# A nanobody against a bacterial GIY-YIG domain

The binder covers a surface where a helix meets a β-strand on a bacterial GIY-YIG domain-containing protein. The helix offers alanines, a leucine and a glutamine, while the strand exposes backbone groups available for hydrogen bonding. The end of the chain and two charged loop residues lie at the margins.

Target sequence: MYYIYMLRCKDGSLYTGYTNDVAARLAKHQAGEAAKYTRAKLPVELVYQEEFESKSEAMKREAAIKKLSKREKEELVK

Starting nanobody: QVQLQESGGGLVQAGGSLRLSCAASGRTFGRLLMAWFRQTPGKEREFVAAILWSNGKALYADSVKGRLTISRGNAKNTVSLQMNVLKPDDTAVYYCAAYYQSGRRVTSYWGQGTQVTVSS

Predicted complex (target, then binder):
Amino acid sequence: MYYIYMLRCKDGSLYTGYTNDVAARLAKHQAGEAAKYTRAKLPVELVYQEEFESKSEAMKREAAIKKLSKREKEELVK
Amino acid sequence: QVQLQESGGGLVQAGGSLRLSCAASGRTFGRLLMAWFRQTPGKEREFVAAILWSNGKALYADSVKGRLTISRGNAKNTVSLQMNVLKPDDTAVYYCAAYYQSGRRVTSYWGQGTQVTVSS
């Protein structure tokens, strides 16, 4: 299974990523071992995840989410 | 509808040990992980450790590796944080957190915290 997920960063921004294990990836972000963007904005909060059977579908969804406006992303995590 | 209750905090000398516990009550389905954070006045909460609920894998902040150990209780409604070789820099309020999935949303729940004070 593959997942897209969204993190709420300290500055209020939303980070989008994909993984095969959301819980492990969240813990890596919190430890500062995942991405420069989130490491600079700790602590982060997992607020959204969406499951896919294929990697290609998860990557398509991630790309689509990254094209959304901030308001549209905020509607997803409500 | 999840309540978390921390316990085990207190005053200890440098080099000493404490064991913190966190009991979760209420909803059990959808739990993704439980974690410990700590906070000193005037600073943001700092990640300490997490344990993944599906497989029991533990992850740690670099500042605590080798000294602190997170584990699940047998009933799987508790987590513990074994804290060894404590330093004055470990003084903080320690918060337990639990993350749950409902559909595509993820919700976090937090305890009220337990004070750990390490004297030199």

Every structure here is modelled, and each effect on binding comes from calculation rather than experiment. Numbering is sequential along each chain, not by an antibody scheme. Each step mutates the template, meaning the best design so far, and is compared with it.

## Step 1

The nanobody receives tryptophan in place of Leu52, asparagine in place of Gln101 and tryptophan in place of Arg105. Leu52, in CDR2, rests on the target's Ala23 and Ala24. In CDR3, Gln101 hydrogen-bonds to the target's Gln49, and Arg105 to its Lys78 backbone.

The combination is predicted to impair binding severely, and the template stays. No reliable binding arrangement emerges. Two bulky rings may be hard to accommodate, but no single mutation can be blamed.

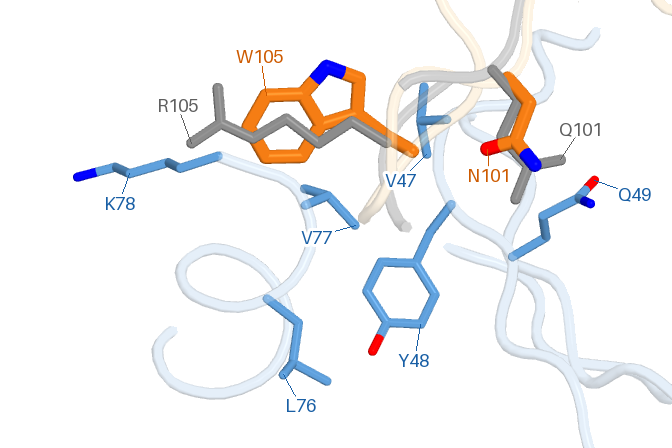
Tryptophan in place of Arg105 and asparagine in place of Gln101, laid onto the earlier pose near target Gln49 and Lys78, with old side chains gray, new ones orange and target residues blue. The close-ups each come from a single predicted structure, whose polar contacts are dashed; the text goes by what most predictions agree on, which may be fewer bonds.

## Step 2

Aspartate goes in place of both Leu52, which covers the two target alanines, and Ser108, which hydrogen-bonds to the target's Glu45.

This is computed to be unfavorable and is dropped. The model cannot place the variant with confidence. Plausibly, one carboxylate is ill suited to a nonpolar patch and the other is repelled by the glutamate.

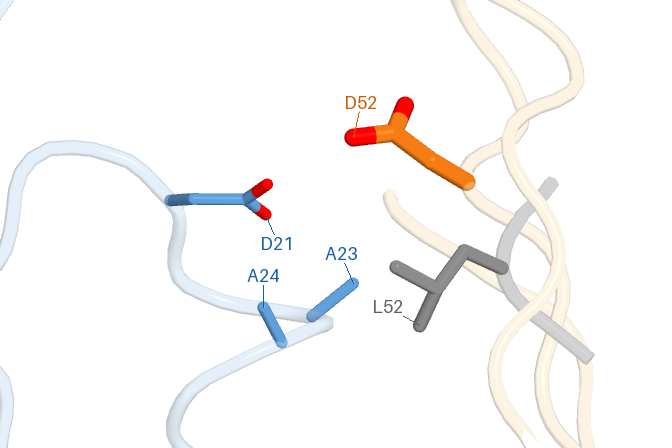
Aspartate in place of Leu52, with target Asp21, Ala23 and Ala24.

## Step 3

Threonine goes in place of Ala58, a CDR2 residue with no lasting contact with the target.

Predicted binding is essentially unchanged, so alanine stays. Threonine also fails to engage the target, which probably explains the indifference.

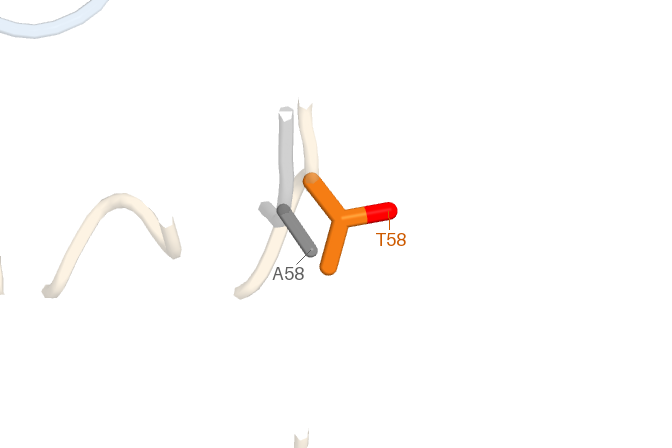
Threonine in place of Ala58, with no target residue near enough to draw.

## Step 4

CDR3 takes asparagine in place of Arg104, glutamine in place of Arg105 and tryptophan in place of Val106. Arg104 lies against the target's Tyr48, forms a salt bridge with its Glu50 and pairs backbones with its Gln49. Arg105 holds the target's Lys78, while Val106 lies along target residues 46 to 48, pairing backbones with Val47.

The set is computed to be about neutral and is not kept. Asn104 retains only the backbone bond, Gln105 merely grazes the target, and the binder's Gln101 loses its contacts. Trp106, however, reaches the target's Val22, Ala23, Leu26 and Leu46 and hydrogen-bonds to its Gln49. Gains and losses may cancel.

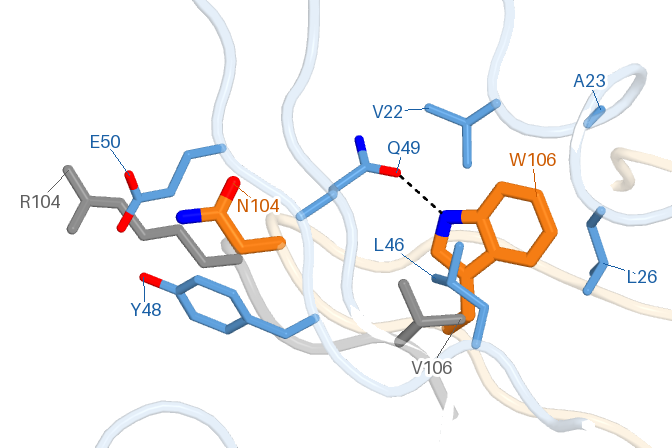
Tryptophan in place of Val106 and asparagine in place of Arg104, with target Leu26, Leu46, Gln49 and Glu50.

## Step 5

Next come leucine in place of Gly103, which brushes the target's Gln49, and lysine in place of Arg105, which contacts its Lys78.

Little changes in predicted binding, and the template stands. Leu103 finds no stable partner. Lys105 keeps the hydrogen bond to the target's Lys78 backbone and also touches its Val77, suggesting that either long, basic side chain can serve.

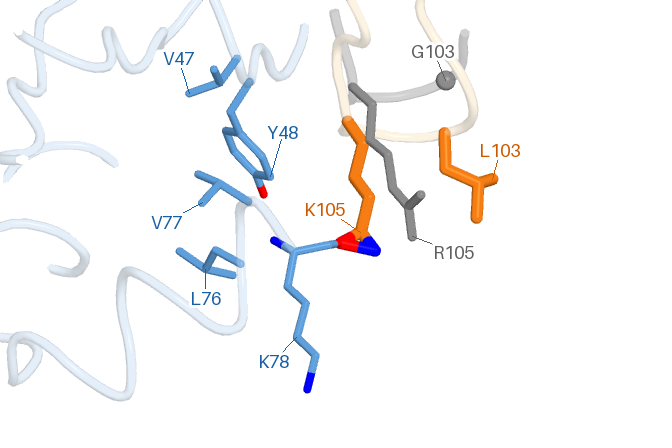
Lysine in place of Arg105 and leucine in place of Gly103, with target Val77 and Lys78.

## Step 6

This variant has tyrosine in place of Leu32 and tryptophan in place of Tyr99. Leu32, in CDR1, skims the target's Ala23, Leu46 and Gln49. Tyr99, in CDR3, sits against its Leu26 and Glu45.

The pair is predicted to impair binding and is discarded. With no dependable model of the complex, crowding by the larger side chains is only a guess.

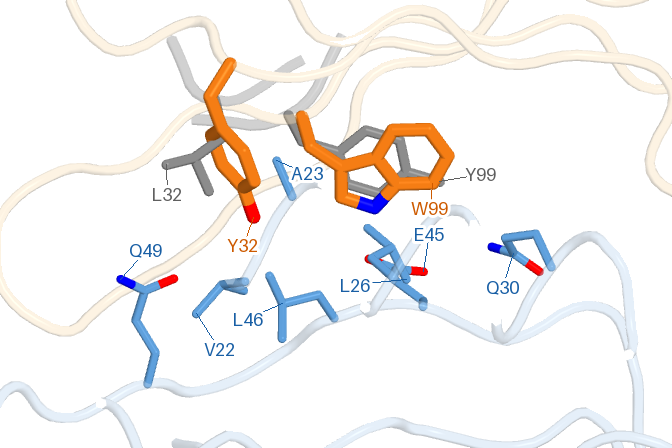
Tryptophan in place of Tyr99 and tyrosine in place of Leu32, with target Ala23, Leu26 and Glu45.

## Step 7

Leucine goes in place of Arg31, a CDR1 residue without a regular target partner, and threonine in place of Val106, which runs along the target strand.

Together they are computed to be favorable, and both enter the template. Leu31 stays clear of the target. Thr106 preserves the backbone pairing and adds hydrogen bonds to the backbone of target Leu46, Val47 and Tyr48. A hydroxyl on a valine-sized side chain may suit this exposed strand, though its effect is not separated from that of Leu31.

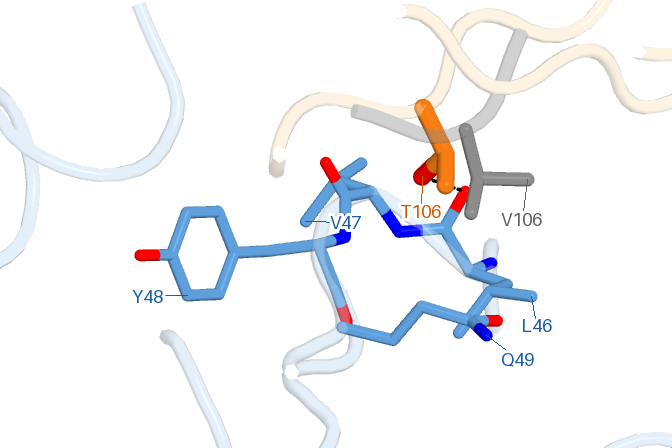
Threonine in place of Val106, with target Leu46, Val47 and Tyr48.

## Step 8

The single mutation is methionine in place of Arg104. The arginine contacts the target's Tyr48 and Gln49 and forms a salt bridge with its Glu50, although the target's positively charged Arg61 is also close.

Methionine is predicted to impair binding, so arginine remains. The nonpolar contacts and backbone bond survive, but the salt bridge goes, as does another between binder Lys57 and target Asp21. Arginine's charged tip seems worth having here; the other mutations in step 4 may have masked its loss.

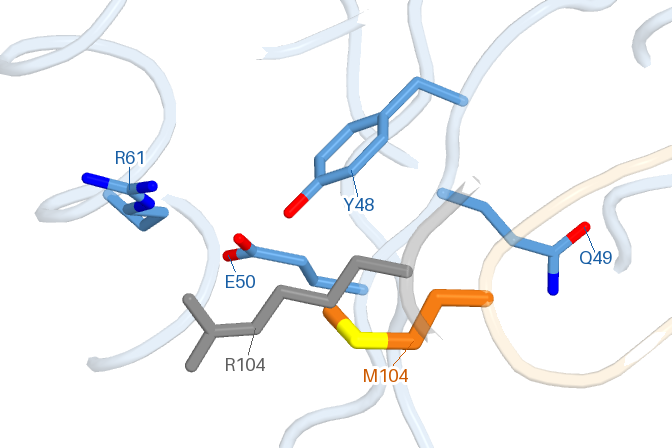
Methionine in place of Arg104, with target Tyr48, Glu50 and Arg61.

## Step 9

CDR1 takes phenylalanine in place of Leu33, which in the current template makes only glancing contact with the target's Leu26 and Leu46.

The mutation is computed to be strongly favorable and is carried forward. Phe33 settles against the target's Leu26 and Ala27, and the nanobody repositions. Its Leu32, Phe47 and Leu52 gain contacts with target Ala23, Ala31 and Ala24, respectively, while its framework residues Phe37 and Glu44 lose theirs. The ring probably fills space over the helix that leucine leaves open.

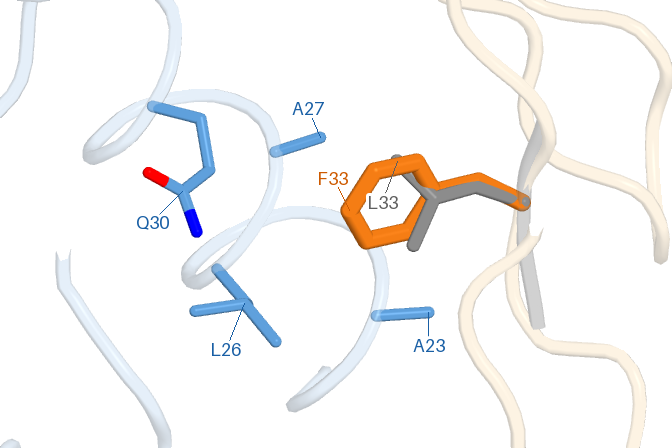
Phenylalanine in place of Leu33, with the old binder laid onto the new pose beside target Ala23, Leu26 and Ala27.

## Step 10

Valine goes in place of Leu32, now resting on the target's Ala23, and lysine in place of Leu52, which covers its Ala23 and Ala24.

A large impairment of binding is predicted, and neither is kept. Val32 only brushes the target's Gln49, and Lys52 has no consistent contact. The nanobody moves, and its Phe33 leaves the target's Ala27. The alanines likely need nonpolar cover that a shortened side chain and a charged one do not supply.

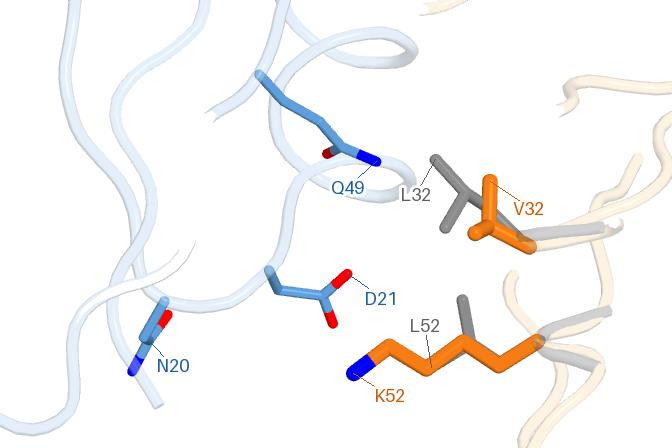
Lysine in place of Leu52 and valine in place of Leu32, with the old binder laid onto the new pose near target Asn20, Asp21 and Gln49.

## Step 11

Here the mutations are asparagine in place of Gly56, aspartate in place of Gln101 and valine in place of Thr106. Gly56, in CDR2, does not engage the target, and Gln101 hydrogen-bonds to its Gln49. Thr106 now touches the target's Leu26 and Leu46, pairing backbones with the latter.

The trio is predicted to improve binding and becomes the template. Asn56 makes no steady contact, while Asp101 and Val106 keep their predecessors' partners. The binder's Gly103 gains a backbone hydrogen bond to target Gln49, and its Arg104 loses one to target Tyr48. Now that position 106 faces two leucines, valine may be the better match, but the credit cannot be divided.

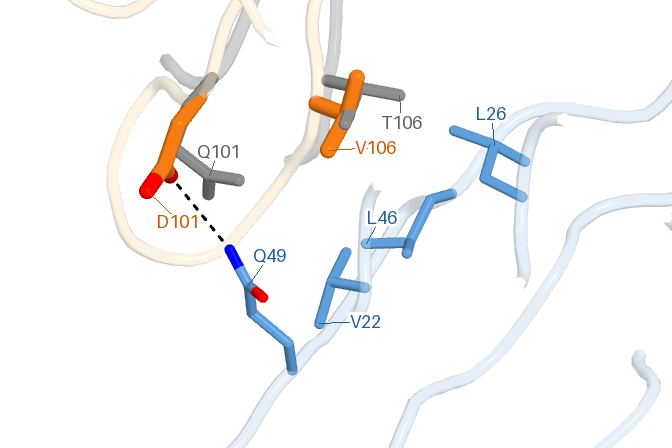
Valine in place of Thr106 and aspartate in place of Gln101, with target Leu26, Leu46 and Gln49.

## Step 12

The nanobody takes lysine in place of Leu52, leucine in place of Gly103 and phenylalanine in place of Arg104. Leu52 touches the target's Ala24, and the other two bond to its Gln49 through their backbones. Arg104 also leans on target Tyr48 and hydrogen-bonds to the target's Leu76 backbone.

This is computed to be highly unfavorable, leaving the template unchanged. Lys52 and Leu103 lose their positions' contacts, and Phe104 keeps Tyr48 and Gln49 but cannot bond to Leu76. The nanobody slips much as in step 10, which makes the shared Lys52 a suspect.

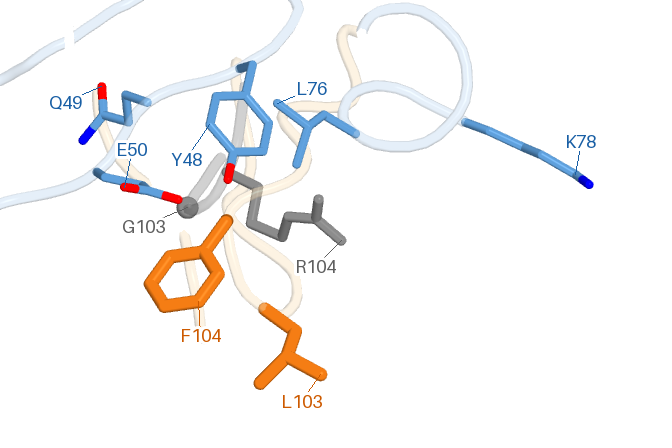
Phenylalanine in place of Arg104 and leucine in place of Gly103, with target Tyr48, Gln49 and Leu76.

## Step 13

Valine goes in place of Leu59, which lies on the target's Ala27 and Lys28 from CDR2, and isoleucine in place of Tyr100, a CDR3 residue with no persistent target contact.

The result is computed to be favorable, and both are retained. Val59 touches only Ala27, and Ile100 does not engage the target. The binder's Tyr99 gains contact with target Leu26, and its Lys57 is no longer close to target Lys28. Better packing and less repulsion may both contribute, though neither mutation is tested alone.

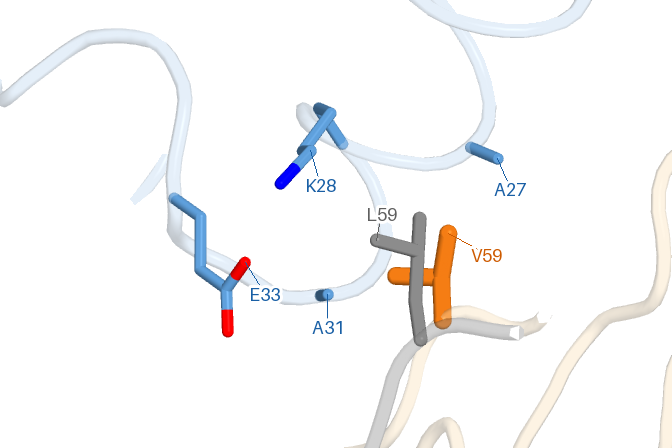
Valine in place of Leu59, with target Ala27 and Lys28.

## Step 14

The only change is phenylalanine in place of Leu52, which sits over the target's Ala23 and Ala24.

It is predicted to impair binding greatly, so leucine stays. Phe52 meets the target's Val22 and Ala23 instead, and the nanobody is displaced: its Leu32 loses target Ala23, and its Phe33 loses Ala23 and Ala27. Being nonpolar is apparently not enough. Leucine's size and shape seem to matter too, consistent with the results for variants carrying tryptophan, aspartate or lysine here.

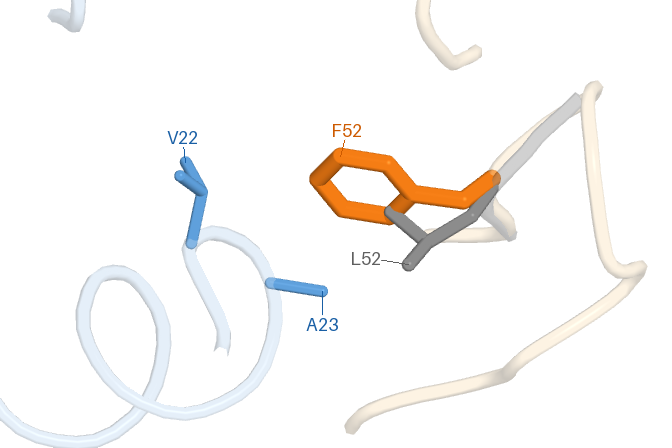
Phenylalanine in place of Leu52, with the old binder laid onto the new pose beside target Val22 and Ala23.

## Step 15

CDR3 receives alanine in place of Gly103, serine in place of Arg104 and glutamate in place of Arg105. The first two bond to the target's Gln49, and Arg104 also reaches its Tyr48 and Leu76. Arg105 lies on the target's Val47 and hydrogen-bonds to its Val77 backbone.

Computed to be very unfavorable, the set is rejected. No trustworthy pose is found. Removing both arginines and adding a negative charge may release the loop's hold on the end of the target chain.

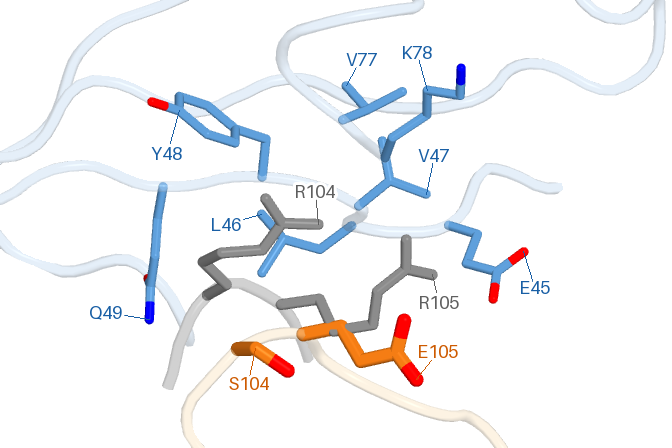
Serine in place of Arg104 and glutamate in place of Arg105, with target Val47, Tyr48 and Val77.

## Step 16

Tyrosine goes in place of Arg104, whose target partners are Tyr48, Gln49 and the Leu76 backbone.

The model predicts impaired binding, and arginine is kept. Tyr104 maintains only the backbone pairing with Gln49. As with methionine and phenylalanine, the replacement seems unable to reproduce the polar interactions of arginine's long side chain.

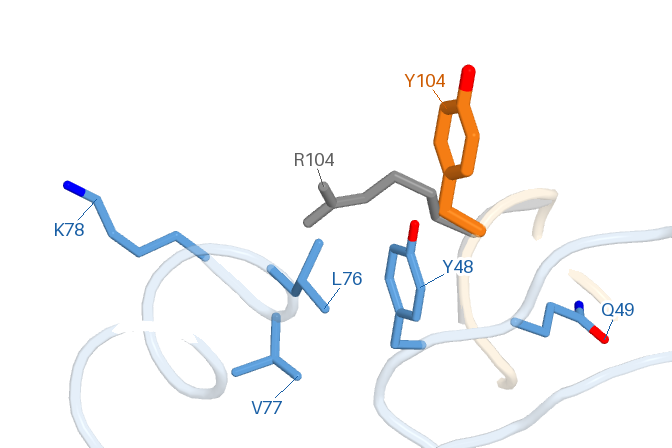
Tyrosine in place of Arg104, with target Tyr48, Gln49 and Leu76.

## Step 17

This variant carries serine in place of Ala50, histidine in place of Tyr99 and asparagine in place of Asp101. Ala50, in CDR2, grazes the target's Ala27. Tyr99 touches the target's Leu26 and hydrogen-bonds to its Gln30, while Asp101 bonds to its Gln49.

The mutations are computed to be strongly unfavorable and are not adopted. The binding arrangement is too uncertain to interpret. Histidine may lack tyrosine's reach, and Asn101 also appears in the poorly scoring variant of step 1, but neither is isolated.

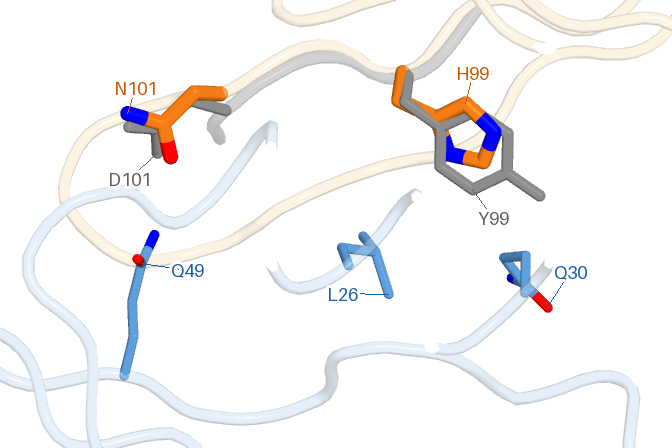
Histidine in place of Tyr99 and asparagine in place of Asp101, laid onto the earlier pose near target Leu26, Gln30 and Gln49.

## The resulting design

The best design is the template from step 13: QVQLQESGGGLVQAGGSLRLSCAASGRTFGLLFMAWFRQTPGKEREFVAAILWSNNKAVYADSVKGRLTISRGNAKNTVSLQMNVLKPDDTAVYYCAAYIDSGRRVTSYWGQGTQVTVSS

It differs from the start by Leu31, Phe33, Asn56, Val59, Ile100 and Asp101, with position 106 back at valine. Its interface is modelled with confidence, and it is predicted to bind far better than the starting nanobody.

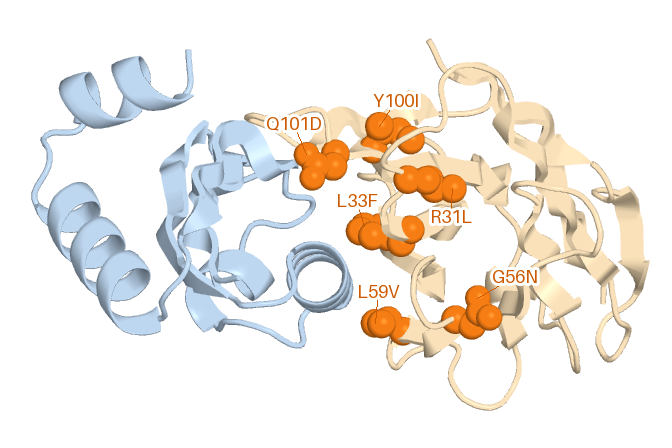
The whole final complex, with the target pale blue, the binder pale orange and side chains that differ from the start as orange spheres.

## What this target wants from a binder

On the target helix, the predictions favor closely fitted nonpolar side chains. The clearest evidence is for the binder's Phe33, over target Ala23, Leu26 and Ala27, and its Leu52, over target Ala23 and Ala24. The binder's Leu32, Phe47 and Val59 extend this cover, and its Tyr99 adds a hydrogen bond to target Gln30.

Along the target strand, they favor a CDR3 that pairs backbones. The binder's Val106 bonds to target Leu46, while its Asp101, Gly103 and Arg104 all bond to target Gln49. Long, basic side chains at binder positions 104 and 105 reach the backbone near the target's C-terminus, with arginine preferred at 104 and lysine apparently tolerated at 105.

The predictions argue against aromatic or charged residues at binder position 52 and against methionine or an aromatic ring at 104. Replacing Leu32 or Tyr99, or putting asparagine at 101, also looks risky, although that evidence comes only from combined mutations.